# Fitting an antibody to a DUF2845 protein

A lone tryptophan sits on a strand of our target, a DUF2845 domain-containing protein from Pseudomonadaceae. Its broad ring shares a surface with acidic side chains, small polar residues and backbone groups, each offering an antibody Fv a different kind of chemistry.

Target sequence: MQLTRNAVTLLVTAVLAVINTSAYASMRCSNGIISEGDSTLVVLDKCGEPASSQTIPPVIGANGLPQNNSVTIENWVYGPDNGASRYLKFIDGKLVKIETRR

Starting Fv: VH: EVQLVESGGGLVQPGGSLRLSCAASGFTFSVYRMNWVRQAPGKGLEWVGQIMNKPNSYTTHYAESVKGRFTISRDDSKNSLYLQMNSLKTEDTAVYYCARLGRSPRLPAYWGQGTTVTVSS VL: DIVMTQTPLSLSVTPGQPASISCKSSQSLDFGGFNPKLNWVLQKPGQSPQRLIYEVSLRDSGVPDRFSGSGSGTDFTLKISRVEAEDVGVYYCMQYYGGYTFGQGTKLEIK

Predicted starting complex, target first:
């Protein structure tokens, strides 16, 4: 029954695709799994100190105050491990992006 | 609170070997990279090397002055940092500090009290 | 290795007066919009070193606002707007790209 197999394959693929598209980006660390939305403290506790990190402070306007919608950005790097490194971006202390680079 | 306590210093002849230990307490040792820093009598601070944590593959880095002679290791189950020093020279005479050097506001710096190594004939 | 050079190596200051310490790196520490990885460390007499400033200009918790750091490229400065007796010690700049390198130290004394 070729249509039945294709329908099941499409449903499983669609379910997996929906699950993937609706899930937060996540990363397994030594002490648990981190996800988008996690604080810097949660990430430190689960993944430990990054290999490197950098802070980009808010943009300061001419009046000496932060411009509207200006944020603190932190970039954390883990690895390399087996030729891959993990790049984490935080906005105002919340994890917003996890990227693997080789 | 946070304590870093070095031990194993002493008097040794040139060409000799010595192993330093550092016992850590008051923080989750396994999440931090750790460093050795030394200070020769009447001189400034000199970084010796570091060891990364497990997520960063325990990678080590050394100052050129000690590469090939010194080896840093750690045992996270014992909250301990080690420095194996081989082929010691008189220039290695110093107080050796175990340090969590801190690289960001979430990662405060802490230093031990130091242990003295004297390399002399 | 990046060599860090401090000037002056010794500084004698009347209490209440400003002090300024220069640190020069052997190569630029400017990397694409990020604050340079440059710390200032103080070793008070008979004590272990302590960090004062990280990433050029950011004060550690508990460090008085009379301490300020600035600079870019190869030239960095620590300023103390009003020196107090408790500020006595040796000040080091330190870079931490790949490894750590300290400047030679600047001894601050009260005259």
């Amino acid at each position: 029954m070729q249509l039945t197999r294709n329908a099941v394959t499409l449903l499983v693929t669609a379910v997996l695709a929906v699950i993937n598209t609706s899930a937060y980006a996540s990363m397994r660390c030594s002490n648990g799994i981190i996800s988008e939305g996690d604080s810097t403290l949660v990430v430190l506790d689960k993944c430990g100190e990054p290999a490197s990190s950098q802070t980009i402070p808010p943009v300061i306007g001419a009046n000496g105050l932060p411009q509207n919608n200006s944020v603190t950005i932190e970039n954390w790097v883990y690895g390399p491990d087996n030729g891959a490194s993990r790049y984490l971006k935080f906005i105002d202390g919340k994890l917003v992006k996890i990227e693997t680079r080789r | 609170e946070v304590q870093l306590v070095e031990s194993g210093g002493g008097l040794v002849q040139p060409g000799g070997s010595l192993r330093l230990s550092c016992a850590a307490s008051g923080f989750t040792f396994s999440v931090y990279r750790m460093n050795w820093v030394r200070q020769a009598p009447g001189k400034g601070l000199e970084w010796v090397g570091q060891i990364m944590n497990k997520p960063n593959s325990y990678t080590t880095h050394y100052a050129e002055s000690v590469k090939g002679r010194f080896t840093i290791s750690r045992d996270d189950s014992k909250n301990s940092l080690y420095l194996q020093m081989n082929s010691l020279k008189t220039e290695d005479t110093a107080v050796y500090y175990c340090a969590r050097l801190g690289r960001s506001p979430r990662l405060p710096a802490y230093w031990g009290q130091g242990t003295t190594v004297t390399v002399s004939s | 290795d990046i060599v860090m050079t401090q000037t002056p190596l010794s500084l004698s200051v009347t209490p209440g007066q400003p002090a300024s310490i220069s640190c020069k790196s052997s190569q630029s520490l400017d990397f694409g919009g990020f604050n340079p990885k440059l710390n200032w460390v103080l070793q008070k007499p008979g004590q272990s070193p302590q960090r004062l400033i990280y990433e050029v200009s950011l004060r550690d918790s508990g460090v008085p606002d009379r301490f300020s750091g600035s600079g870019s490229g190869t030239d960095f400065t620590l300023k103390i707007s009003r020196v107090e007796a408790e500020d006595v010690g040796v000040y080091y700049c330190m870079q931490y790209y790949g490894g750590y390198t300290f400047g030679q130290g600047t001894k601050l004394e009260i005259k």

All structures and binding outcomes here are computed predictions, not measurements. Each variant is built from and compared with the reference, the best design so far. Antibody residues are marked heavy or light and numbered sequentially along each chain, without an antibody numbering scheme. The starting Fv cannot be placed reliably on the target.

## CDR-L1 and the heavy-chain loops

Light Gly32Glu is predicted to be tolerated, with no clear benefit. The Fv still has no settled position with this extra charge in CDR-L1, and the start remains the reference.

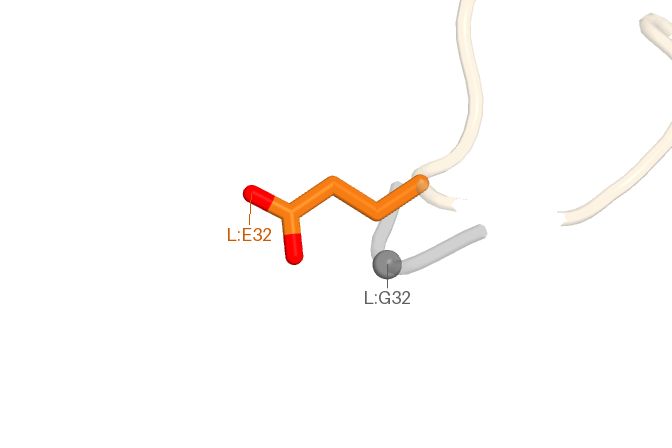
Light Gly32Glu, with the old residue gray and the new one orange; target residues, blue in close-ups, are too distant to appear here. The close-ups each come from a single predicted structure, whose polar contacts are dashed; the text goes by what most predictions agree on, which may be fewer bonds.

Heavy Arg103Ile leaves predicted binding about level and is not kept. The CDR-H3 isoleucine rests against target Glu49 and Ser52, and its backbone hydrogen-bonds to target Glu49 and Ser53, but these contacts bring no clear advantage.

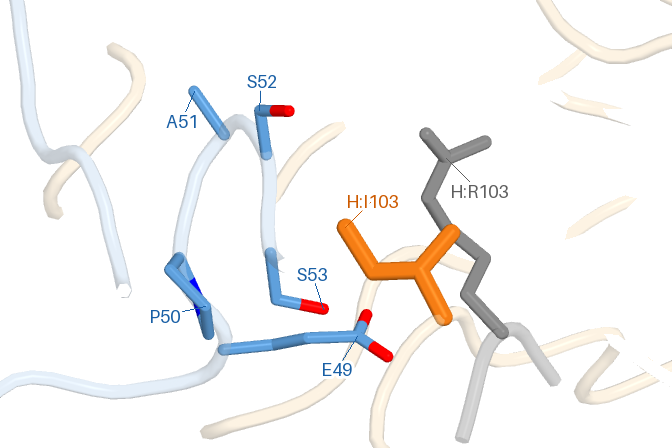
Heavy Arg103Ile beside target Glu49 through Ser53.

Heavy Arg33Asn + heavy Pro55Gly + light Gly32Glu is a predicted gain and becomes the reference. In CDR-H1, heavy Asn33 lies against target Glu49, bonds to it through its own backbone, and hydrogen-bonds to the backbone of target Pro50. Heavy Gly55 in CDR-H2 grazes target Ser30 and Cys47, while light Glu32 finds no lasting partner. A short amide may suit this stretch of backbone better than a long arginine, though the mutations' contributions are not separated.

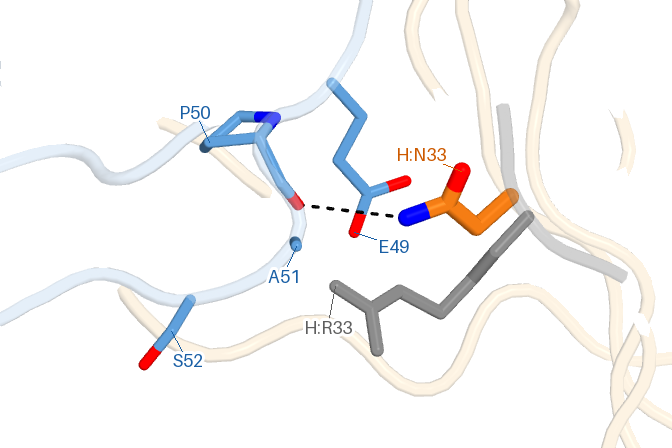
Heavy Arg33Asn with target Glu49, Pro50, Ala51 and Ser52.

Heavy Val31Ile + heavy Asn53Ser is predicted to strengthen binding, and both mutations carry forward. Heavy Ile31 keeps valine's contact with target Leu44 and reaches Asp45 on the same helix, giving up target Gly48 and a backbone bond with target Glu49. Heavy Ser53 also loses a bond to that glutamate's backbone, but heavy Lys54, Gly55 and Asn56 find new contacts at target Asn31, Ser30 and Gly48. The benefit may come from this resettling of CDR-H2.

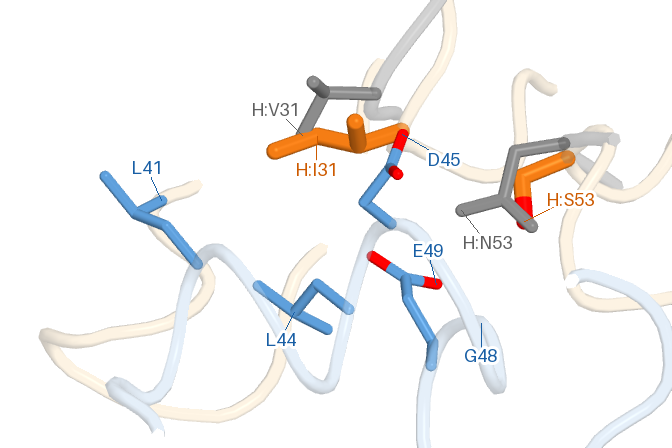
Heavy Val31Ile + heavy Asn53Ser near target Leu44, Asp45, Gly48 and Glu49, with the old binder laid onto the new pose.

## CDR-H3 and the tryptophan

Heavy Arg106Ala + light Gly33Leu underperforms in silico and is dropped. Heavy Arg106 lies against target Thr40 and Trp76 and forms a salt bridge with target Glu74, whereas alanine hardly reaches the surface. Light Leu33 adds a backbone hydrogen bond to target Gln54, which probably cannot repay the lost charge pair.

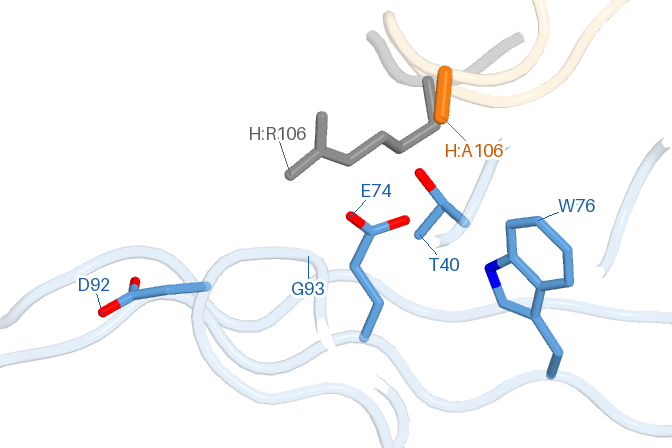
Heavy Arg106Ala facing target Thr40, Glu74 and Trp76.

Heavy Arg103Ile + heavy Leu107Phe is expected to enhance affinity and becomes the reference. Where heavy Leu107 meets only target Leu44, phenylalanine also spans target Glu49, Pro50 and Trp76. Heavy Ile103 trades arginine's bonds to the backbone of target Pro50 and Ala51 for contact with target Ser52. An aromatic ring among leucine, proline and tryptophan is a plausible source of the gain, especially as the isoleucine alone is neutral in the starting Fv.

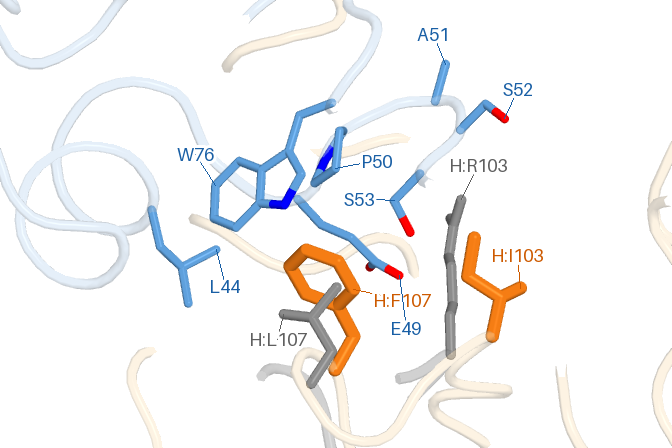
Heavy Arg103Ile + heavy Leu107Phe with target Leu44, Pro50, Ser52 and Trp76.

## The loops around CDR-H3

Heavy Tyr32Asn + light Phe34Ser is a large predicted loss. Heavy Tyr32 leans on target Glu49, and light Phe34 covers target Ser53, Gln54, Asn75 and Val77. The smaller replacements surrender most of this coverage, apparently too much to offset with light Ser34's bond to the backbone of target Thr55.

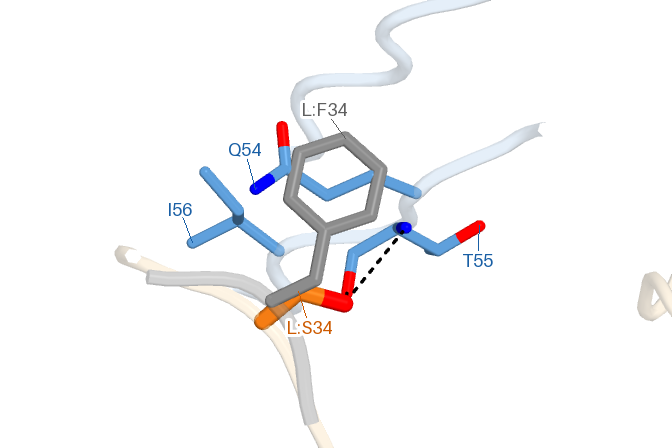
Light Phe34Ser near target Gln54, Thr55 and Ile56, with the old binder laid onto the new pose.

Heavy Lys54Arg + light Leu58Asn is predicted to weaken binding. Arginine meets target Ser30 much as lysine does. In CDR-L2, asparagine largely abandons leucine's contacts with target Thr55 and Pro57, so lost nonpolar packing may be the cause.

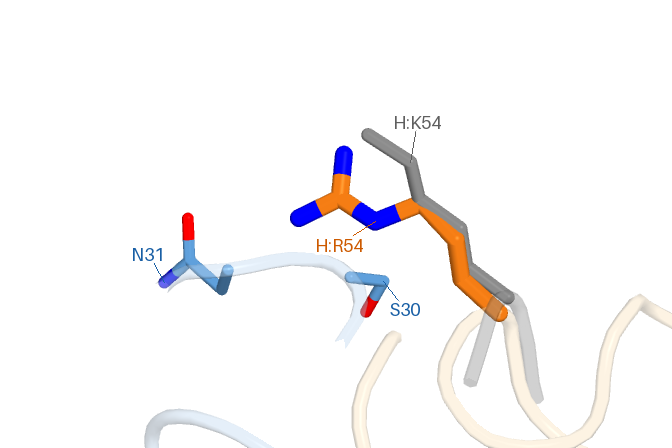
Heavy Lys54Arg beside target Ser30 and Asn31.

Heavy Ile31Tyr + heavy Lys54Pro + heavy Phe107Tyr is predicted to be severely damaging. Heavy Tyr31 gains a hydrogen bond to target Asp45, and heavy Tyr107 keeps phenylalanine's partners. Heavy Pro54 draws back from target Ser30, and heavy Arg106 leaves target Trp76. These modest shifts do not explain the size of the loss; a buried hydroxyl or a stiffened loop might contribute.

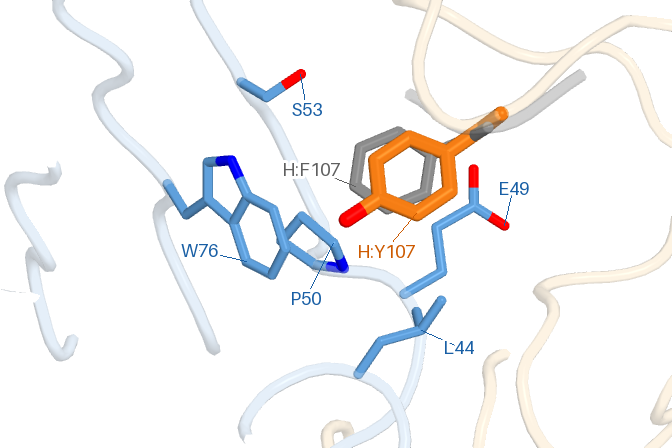
Heavy Phe107Tyr among target Leu44, Glu49, Pro50 and Trp76.

With heavy Asn33Tyr + light Phe34Ser, affinity is expected to fall sharply. The Fv no longer has a reliable placement. Crowding near target Glu49 and removal of the light-chain ring from the target's strands are both possible causes.

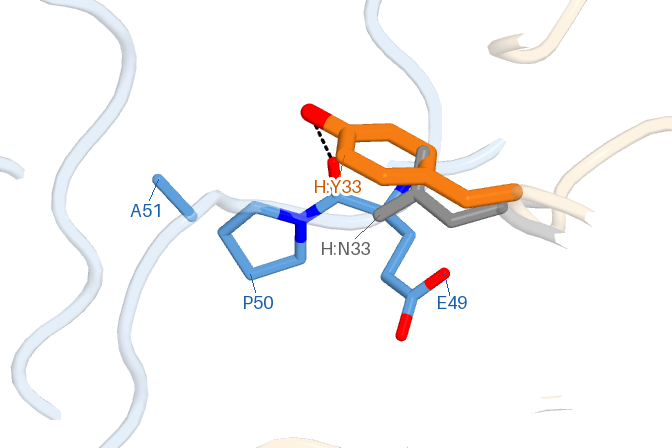
Heavy Asn33Tyr with target Glu49, Pro50 and Ala51.

Heavy Tyr32Lys + light Phe31His + light Glu55Ala underperforms badly in silico. Despite its opposite charge, lysine only brushes target Glu49, where tyrosine makes close contact. Light Ala55 loses glutamate's hold on target Gln54 and the Thr55 backbone. Light His31 gains packing and a hydrogen bond at target Tyr87, seemingly too little compensation.

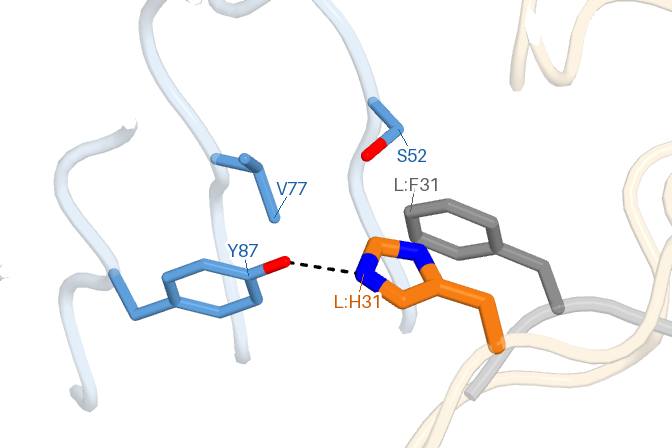
Light Phe31His near target Ser52, Val77 and Tyr87.

Heavy Asn33Arg + heavy Ser53Asn + heavy Ser104Gly brings a steep predicted loss. The contacts do not explain it: heavy Arg33 gains a salt bridge with target Glu49, heavy Asn53 bonds to that residue's backbone, and heavy Gly104 skims target Ser53 as serine does. Attractive new bonds are no guarantee of a better design.

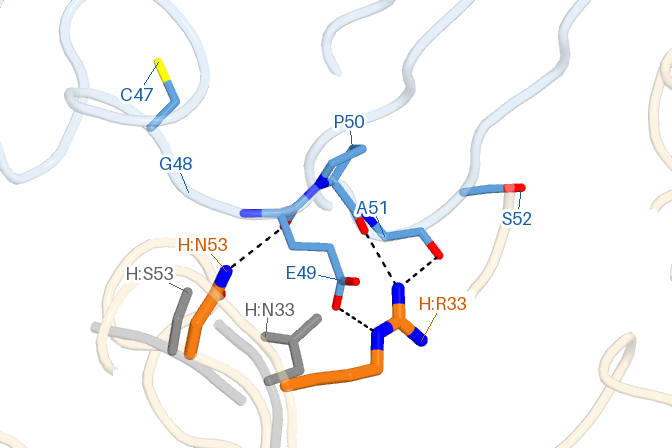
Heavy Asn33Arg + heavy Ser53Asn along target Cys47 through Ser52.

Heavy Asn33Trp + light Tyr54Asp is predicted to weaken binding greatly, and no dependable complex emerges. Tryptophan may be too bulky for asparagine's place beside target Glu49. Light Tyr54, a framework residue, only grazes target Thr55, but it could help support the neighbouring loops.

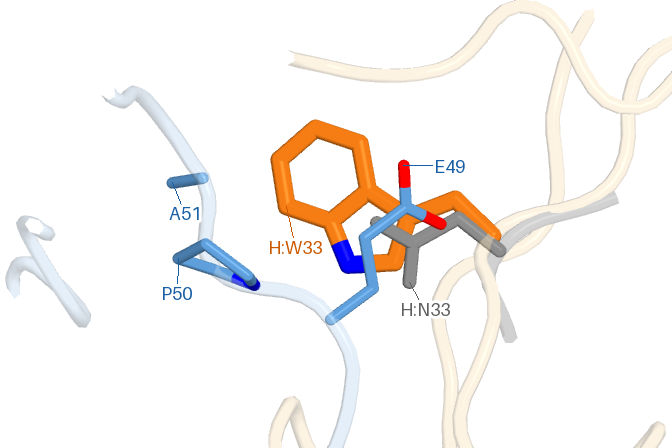
Heavy Asn33Trp near target Glu49, Pro50 and Ala51, with the variant laid onto the earlier design's pose.

## The light chain and the target's strands

Light Glu55Gln is predicted to be advantageous and joins the reference. This CDR-L2 residue keeps its contact with target Gln54 and its bond to the backbone of target Thr55, and now also nestles against that threonine. Heavy Ile103 meanwhile slips off target Ser52. Here a single mutation earns the credit, perhaps because a neutral amide costs less to bury than a carboxylate.

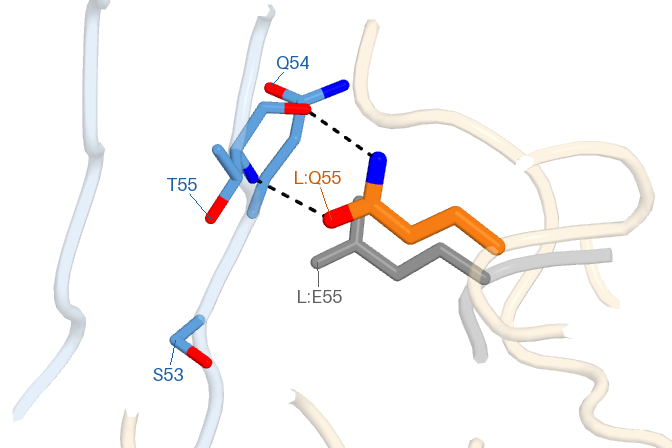
Light Glu55Gln beside target Ser53, Gln54 and Thr55.

Light Asp30Glu + light Gln55Glu is expected to reduce affinity. Light position 30 has no stable target contact with either acid, and light Glu55 retains glutamine's partners. This suggests an effect of charge more than shape.

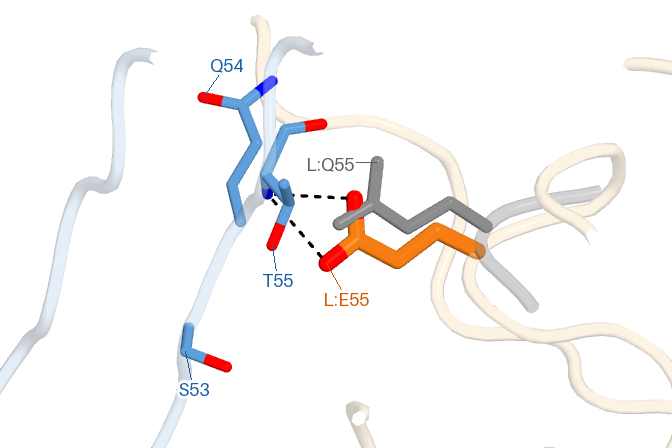
Light Gln55Glu beside target Ser53, Gln54 and Thr55.

Light Asp30Glu alone is predicted to be tolerated, leaving the reference unchanged. It still finds no steady partner, and its neutrality points to light Gln55Glu as the cause of the preceding loss.

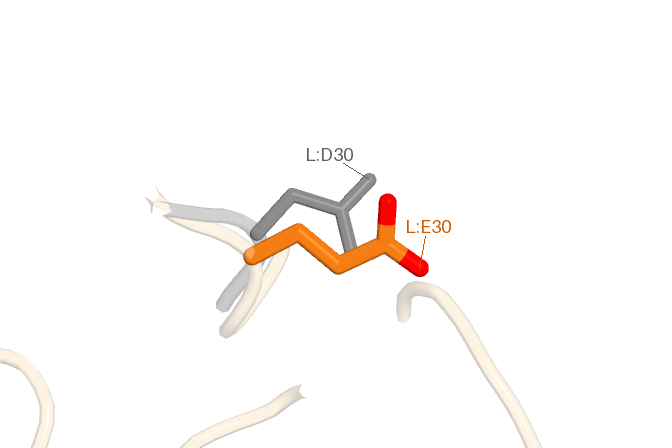
Light Asp30Glu, with no target residue near enough to draw.

## Both chains, from helix to strand

Heavy Ser104His + light Tyr54Asn is predicted to be highly damaging. Histidine reaches further than serine, meeting target Ser53 and hydrogen-bonding to target Thr55 and Glu74. However, heavy Arg106 loses target Thr40 and Trp76, light Asn54 lacks tyrosine's faint contact, and light Gln55 stops packing against target Thr55. Either mutation may be unsettling its neighbours.

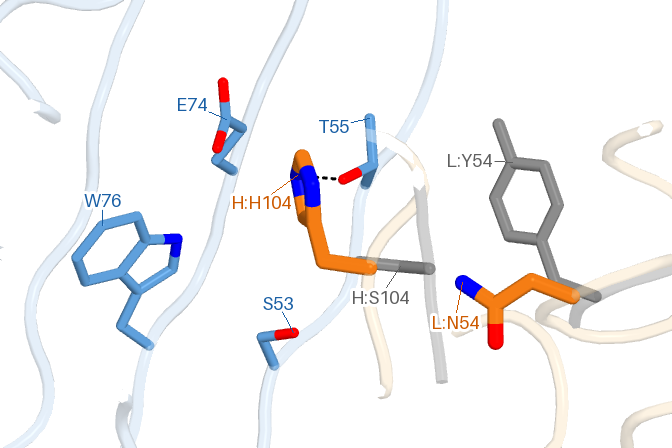
Heavy Ser104His + light Tyr54Asn with target Ser53, Thr55, Glu74 and Trp76.

Heavy Ile31Val + light Lys37Met outperforms the reference in silico and is kept. Heavy Val31 retains target Leu44 and the backbone bond with target Glu49. In CDR-L1, methionine gives up lysine's hydrogen bond to target Ser52 and sits loosely nearby. Heavy Asn33 loses some contact, while CDR-H2 gains interactions with target Ser30, Asn31 and Cys47. Since an earlier gain includes the opposite swap at heavy 31, removing the lysine's charge may be what helps, but neither mutation is isolated.

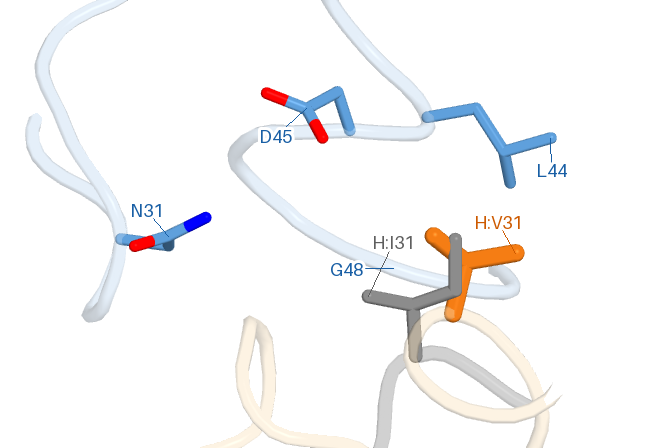
Heavy Ile31Val near target Asn31, Leu44, Asp45 and Gly48.

## The whole interface

This variant is the overall best, with a confidently modelled interface and far better predicted binding than the start. It carries heavy Arg33Asn + Asn53Ser + Pro55Gly + Arg103Ile + Leu107Phe and light Gly32Glu + Lys37Met + Glu55Gln.

Final Fv: VH: EVQLVESGGGLVQPGGSLRLSCAASGFTFSVYNMNWVRQAPGKGLEWVGQIMSKGNSYTTHYAESVKGRFTISRDDSKNSLYLQMNSLKTEDTAVYYCARLGISPRFPAYWGQGTTVTVSS VL: DIVMTQTPLSLSVTPGQPASISCKSSQSLDFEGFNPMLNWVLQKPGQSPQRLIYQVSLRDSGVPDRFSGSGSGTDFTLKISRVEAEDVGVYYCMQYYGGYTFGQGTKLEIK

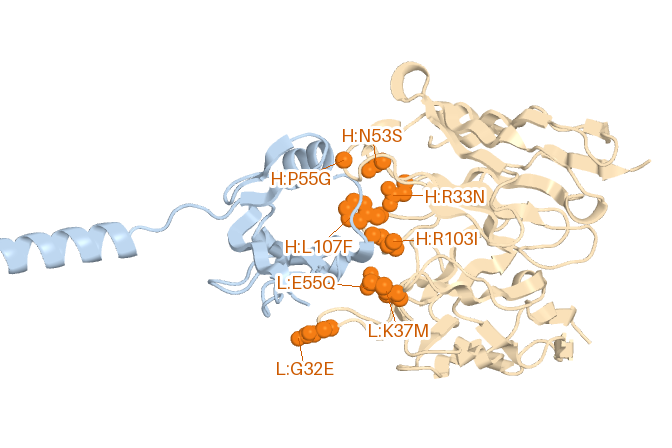
The final complex, with the target pale blue, the binder pale orange and side chains that differ from the start as orange spheres.

The predictions favor aromatic rings across this surface: heavy Phe107 among target Leu44, Pro50 and Trp76, heavy Tyr32 on target Glu49, and light Phe34 over the strands bearing target Gln54, Val77 and Tyr87. Branched nonpolar residues at heavy 31 and 103 complete the packing.

Along the target's backbone, they favor compact or neutral partners: heavy Asn33 at target Glu49, heavy Gly55 at target Ser30, and light Gln55, which ends up bonded to target Ser52 and the Ser53 backbone. That glutamine is the most directly supported preference. Charge appears best placed in the salt bridges from heavy Arg106 to target Glu74 and from light Glu32 to target Arg101.

The warnings come mostly from combined mutations, so they are less certain. The predictions disfavor bulk at heavy 33, an acid at light 55, trimming heavy Arg106, and removing the rings at heavy 32, light 34 or light 54, even when the variant gains hydrogen bonds in return.